The target was the DNA-binding response regulator MtrA from Bacteria candidate phyla, possibly a single domain of it.

Target sequence: MNNKLIFIVDDEPAICRLMRILLEDTGYDIKEFHNGAELMEELLHSALPELVLLDIMLPGMNGYDICRFIKNDPALKQIKVLLFSALSENEMKGKAETSGADAYFSKNIELEYLREKIVTAINPQL

Starting nanobody, numbered sequentially along the chain: QVQLVESGGGLVQPGRSLRLSCAASGYTDEIGFMAWYRQAPGKQRELVASIMLYYYISYADSVKGRFTISRDNGKNTVYLQMNSLKPEDTAVYYCNVGIREYWGQGTQVTVSS

Folding the sequences together gives this model.
């Protein structure tokens, strides 16, 4: 049985480091991607994640489009997608809901709350 | 039931062009991934070109500048325009819709003097 796998998609290295620290004692495997092209290559060739934490403001492709792509693909639609952005939650609401995201958060969120949401999204019976 | 039918393959001389078509039926056009793969004898199937969500296009290095992928959402059809064909492009070409999900039967492209 493979470990549960999380993808972090964010072009800011500090965010990726923060997420690894936040999740380090969960036993999840973490992979980091800095743009949509890197993510796409991984989805084509490798084991799929349980969850993608996805920045909206990525170079070359925005996170709303990536989320919609994931949720509309029969092989990918089971992946949990959490959007994570410098925008406020009010600014995200309409587009995040239209994209099919499982949840969305401002990057100003408290870390303890974000960790709880990630863990609960992967293990909803907890 | 999803069906993919490829056409446009054939035998051509090096330097010539072919246009492959893939007509899809029985699925929604909301699926955002369409691609062409190819498989030469004795080799693994490889991704040649892909479209993600109408505007993100990617090509294998070996075909960049020579091949163009496109789709026609009104006809659920994906195309591969293959220009400046080389003998190393000889393969069976497969249409794919959805990541590793739906596949056509393949169409042979042979580039030979």

All structures here were computed, and every statement about binding is a prediction drawn from those models rather than a measurement.

The first variant made the edit G32H in CDR1 of the starting design, which served as the reference. The binder's G32 only grazed target F69. Predicted affinity was much lower, and no reliable pose emerged. A bulky histidine ring may not fit where glycine lay so near the target.

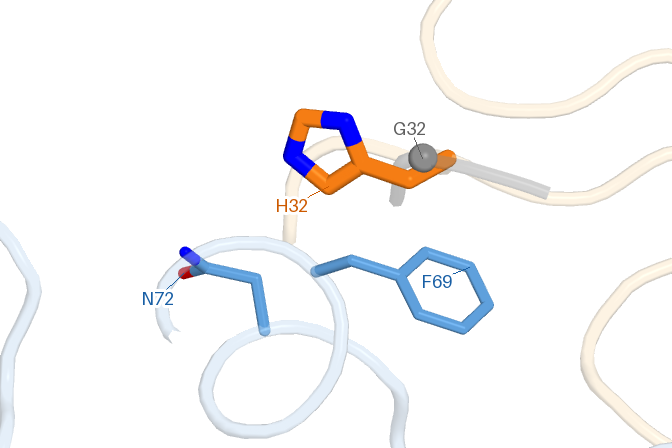
G32H near target F69 and N72, with the old side chain in gray, the new one in orange and target residues in blue. Only one of the repeated predictions is pictured each time, with dashes for its possible hydrogen bonds; some don't hold up in repeat predictions, and the text doesn't count them.

In Y56F+R100N, the binder's Y56 (CDR2) had packed against target A37 and M61, while R100 (CDR3) had hydrogen-bonded to the backbone of target L43 and L44. The pair was expected to reduce affinity sharply and could not be placed with confidence. Asparagine probably lacks arginine's reach to that backbone, although the lost tyrosine hydroxyl could also have mattered.

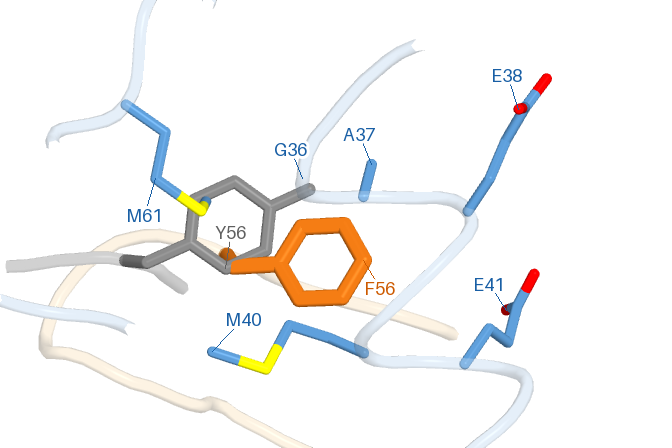
Y56F with target A37, M40 and M61.

Y56M+R100Y replaced the same two binder residues, one resting on target A37 and M61, the other bonded to the L43 and L44 backbone. Predicted affinity fell far below the reference, and the pose was uncertain. Methionine offers no flat ring, and tyrosine lacks arginine's charge and multiple hydrogen-bond donors, so either edit could have been responsible.

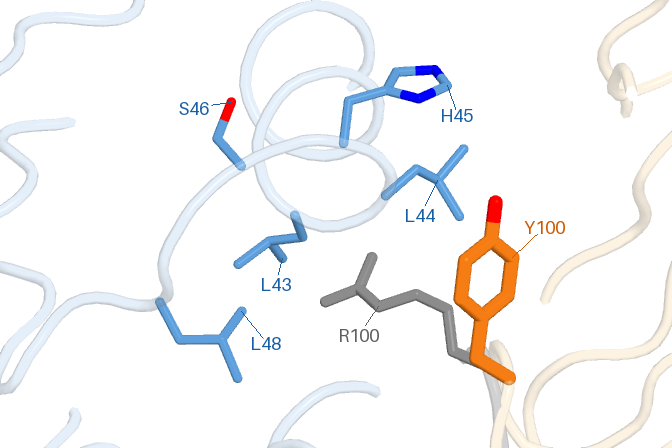
R100Y, laid onto the reference's pose, with target L43, L44 and S46.

M52V+R100Y combined that replacement of the backbone-bonding arginine with an edit to CDR2's M52, which had packed on target M40 and F69. Predicted affinity was far lower, with no dependable pose. Valine may be too short for this hydrophobic patch, but its effect could not be separated from the loss of arginine.

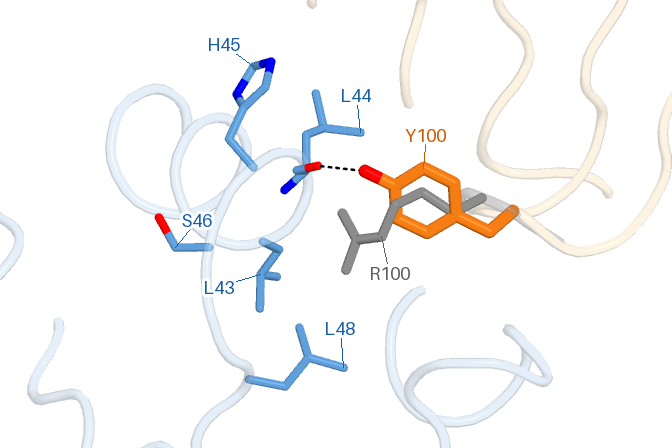
R100Y beside target L43, L44 and H45.

I31F+R100G changed CDR1's I31, which lay against target P74, and removed the side chain bonded to target L43 and L44. These edits were expected to reduce affinity, and the binder's position was unresolved. Added bulk at 31 and missing hydrogen bonds at 100 were both plausible causes.

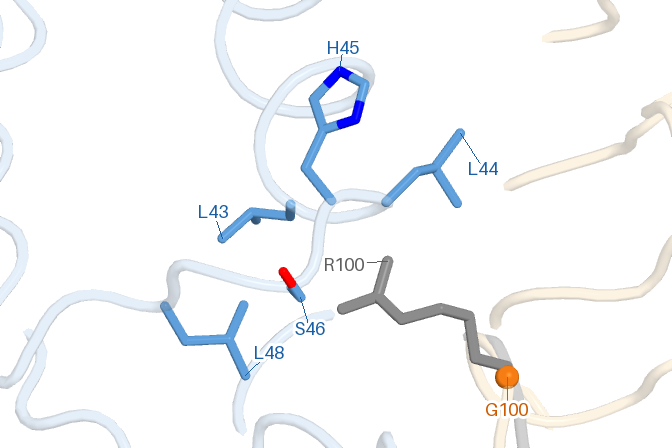
R100G with target L43, L44 and S46.

Y102F removed the hydroxyl from a CDR3 tyrosine that packed on target P74. Predicted affinity was essentially unchanged, and the reference stayed. F102 still met P74, and the binder's E30 gained a backbone hydrogen bond to target N72. The ring, which suits proline's nonpolar face, apparently sufficed.

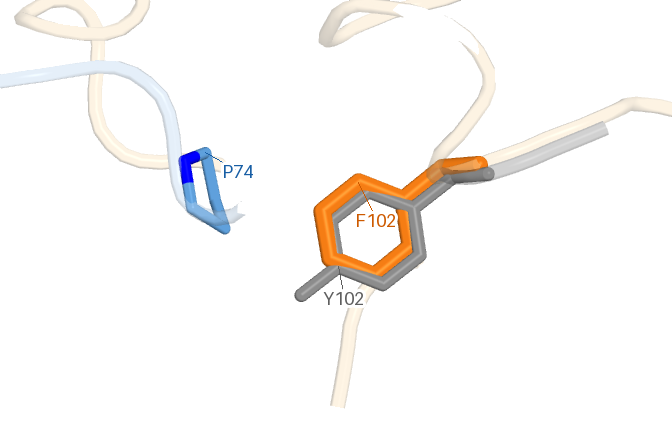
Y102F against target P74.

In I99V+R100G, the arginine's bonds to target L43 and L44 were removed and its neighbor was shortened. The binder's I99 had packed on target L43, L44, F69, D73 and L76, with its backbone hydrogen-bonded to D73. Predicted affinity dropped steeply, and no trustworthy pose was found. Trimming two adjacent contact residues may have left CDR3 with too little grip.

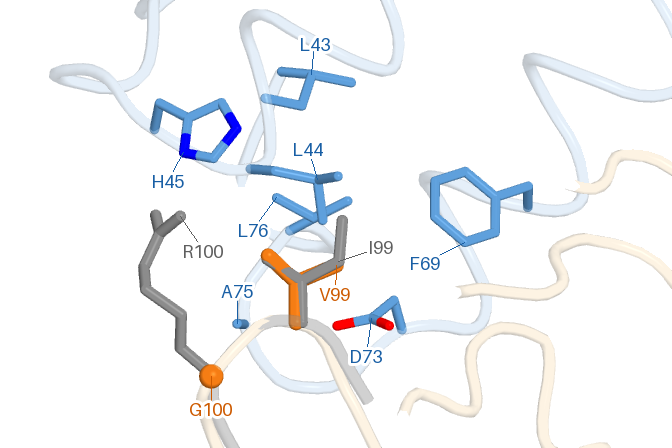
I99V+R100G among target L43, L44, F69, D73 and L76.

I99V+Y102G shortened the same well-surrounded isoleucine and deleted the ring resting on target P74. Predicted affinity was lower. V99 lost target L43 but kept its other contacts, including the bond to D73, while G102 made no lasting contact. The binder's R100 picked up target L48 and A75, which apparently did not offset the nonpolar packing lost at the two edited sites.

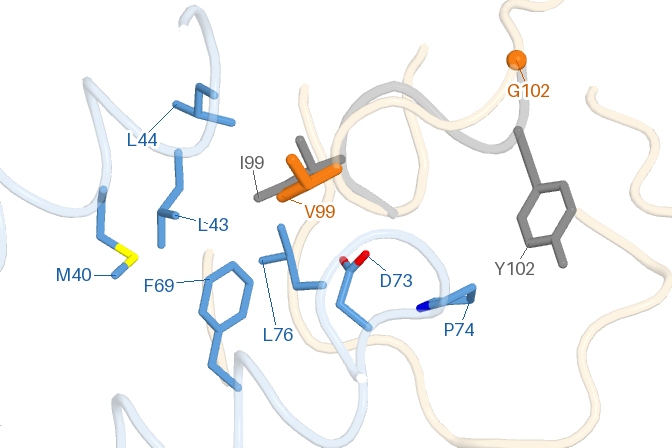
I99V+Y102G with target L43, F69, P74 and L76.

I31F alone replaced the isoleucine touching target P74. This edit was expected to reduce affinity, and it yielded no reliable pose. A rigid aromatic ring may fit this spot less well than a compact aliphatic side chain. Since I31F was unfavorable by itself, the earlier I31F+R100G result said little about glycine at 100.

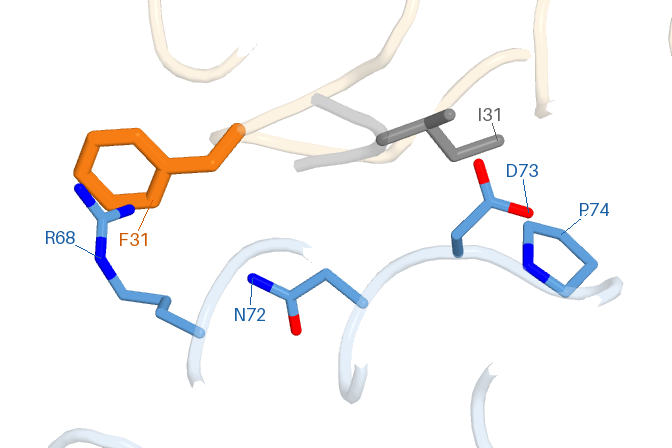
I31F, laid onto the reference's pose, near target N72, D73 and P74.

In Y27H+L53I, CDR1's Y27 had no persistent target contact, and CDR2's L53 packed only on target D65. Predicted affinity was higher, and this variant became the reference. H27 made no steady contact either, but I53 packed on target M40, M61, D65, I66 and F69. The binder's Y54 also gained packing on F69 and a hydrogen bond to the backbone of target R68. Isoleucine branches nearer the backbone than leucine and may have seated better in this largely hydrophobic patch, though the pair alone could not assign credit.

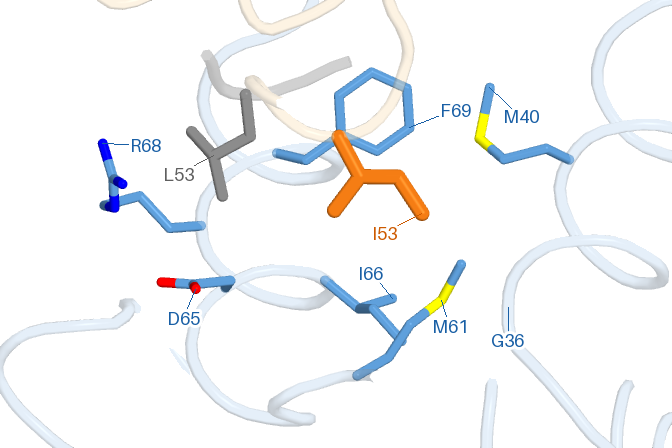
L53I among target M40, M61, D65, I66 and F69.

I53L+Y56F undid the isoleucine touching target M40, M61, D65, I66 and F69, and altered the tyrosine on target A37 and M61. Predicted affinity was lower than for the new reference. L53 kept only F69, while F56 added target M40. The binder's Y54 lost its hydrogen bond to target R68 and its packing on R68 and F69, suggesting that CDR2 as a whole sat less snugly.

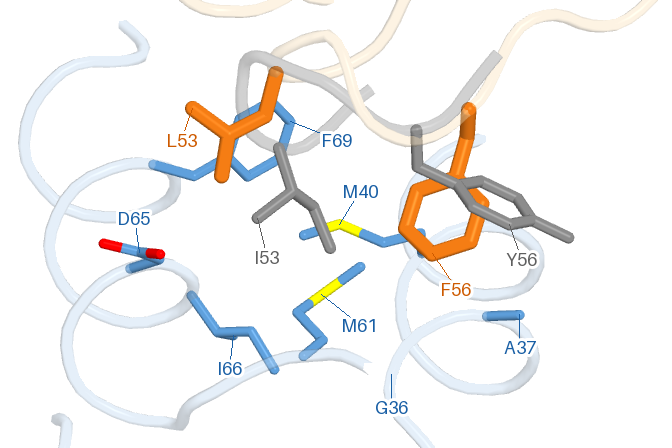
I53L+Y56F with target A37, M40, M61 and F69.

I53L was then made alone, replacing the isoleucine in the patch around target M40 and F69 while retaining H27. It was expected to reduce affinity. L53 still reached target M40, M61, I66 and F69, but both it and the binder's Y55 lost their packing on target D65. A new hydrogen bond from the binder's Y56 to the backbone of target G60 apparently did not compensate. This isolated a preference for isoleucine at 53, probably one of shape, since the two side chains are isomers.

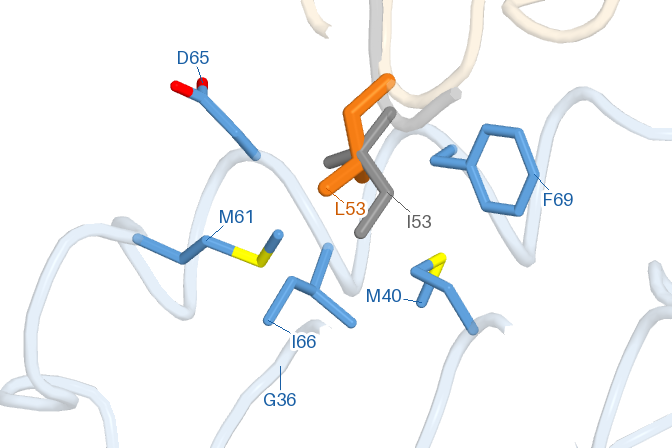
I53L with target M40, M61, D65 and I66.

M52I replaced a binder methionine that, in this reference, packed only on target M40. Predicted affinity was lower. I52 touched M40 too, so the contacts did not explain the result. Methionine's flexible, unbranched chain may fit better, which would also be consistent with the earlier variant carrying valine.

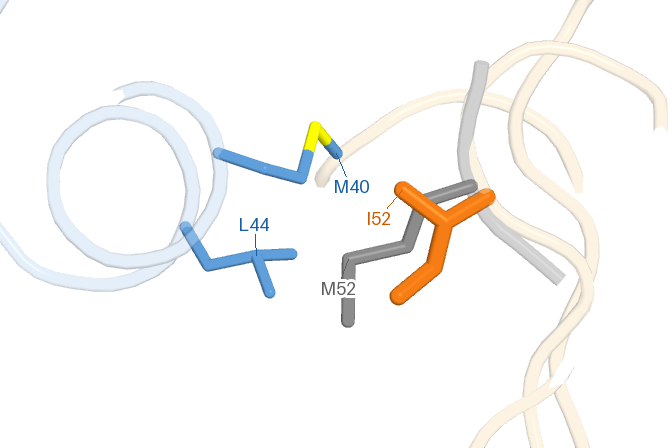
M52I beside target M40 and L44.

E101T changed a CDR3 glutamate that packed on target P74. The edit was expected to enhance affinity, and it was carried into the reference. T101 kept the P74 contact, while the binder's R100 lost a hydrogen bond it had been making to the backbone of target S46. The contacts therefore did not account for the gain. Removing a negative charge near target D73 may have helped.

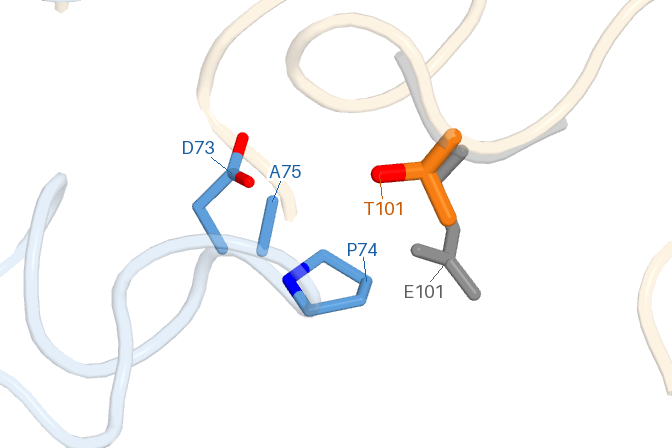
E101T with target D73, P74 and A75.

G98I added a side chain to a CDR3 glycine that lightly brushed target D73 and P74. Predicted affinity was far lower, and no convincing pose remained. Isoleucine may have crowded the target or distorted the backbone next to the binder's I99.

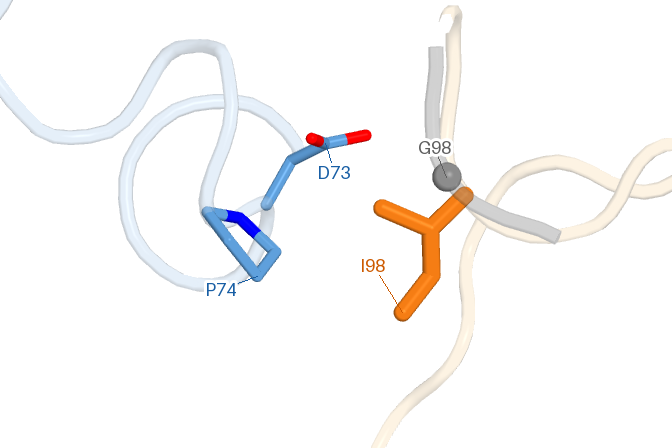
G98I near target D73 and P74.

In G32A+Y56F, the binder's G32 had only skimmed target F69, and Y56 now packed only on target M61. Predicted affinity was lower. A32 packed on F69, F56 reached target A37, M40 and M61, and the binder's M52 gained target L44. However, I53 lost M61, and Y54 lost both its hydrogen bond and its packing with target R68. Either edit may have shifted CDR2, trading useful contacts for less useful ones.

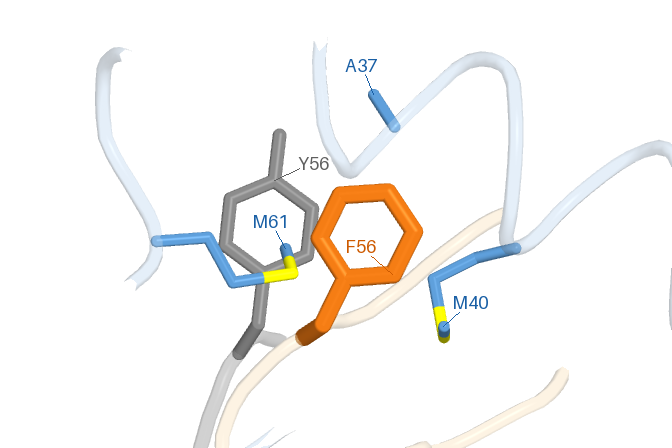
Y56F against target A37, M40 and M61.

The best design overall carried Y27H+L53I+E101T. Its predicted affinity was much higher than that of the starting nanobody, and its modeled interface was moderately confident.

Final sequence: QVQLVESGGGLVQPGRSLRLSCAASGHTDEIGFMAWYRQAPGKQRELVASIMIYYYISYADSVKGRFTISRDNGKNTVYLQMNSLKPEDTAVYYCNVGIRTYWGQGTQVTVSS

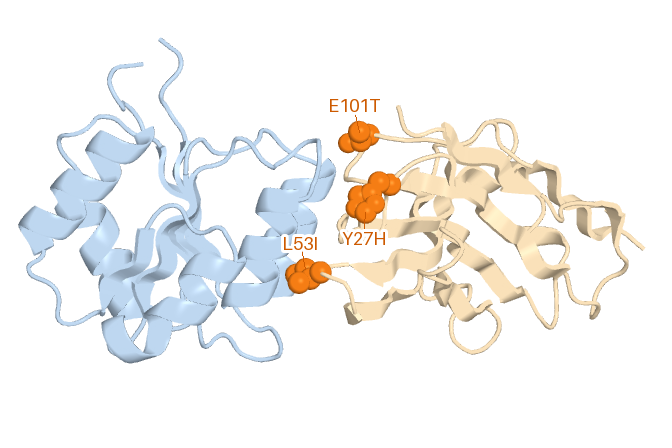
The whole final complex, with the target in pale blue, the binder in pale orange and side chains differing from the start as orange spheres.

The predictions favored closely fitted hydrophobic side chains on the target's helical face. At binder position 53, isoleucine was preferred to leucine against target M40, M61, I66 and F69, and at 52 methionine was preferred to isoleucine against M40. The binder's F33 covered target L44 and F69, while Y54 hydrogen-bonded to target R68 and N72 and Y55 rested on D65, although none of these three was varied. Every variant replacing the binder's Y56 had lower predicted affinity, but each carried another edit.

Along the target's D73 to L76 loop, the predictions favored the binder's I99, with its nonpolar packing and backbone bond to D73, and R100, which reached back to the backbone of target L44. Neither was tested alone. Around target P74, they favored isoleucine over phenylalanine at binder position 31 and neutral threonine over glutamate at 101, and accepted either tyrosine or phenylalanine at 102. They argued against bulky replacements for the binder's G32 and G98, and against combinations that shortened I99 or gave up R100.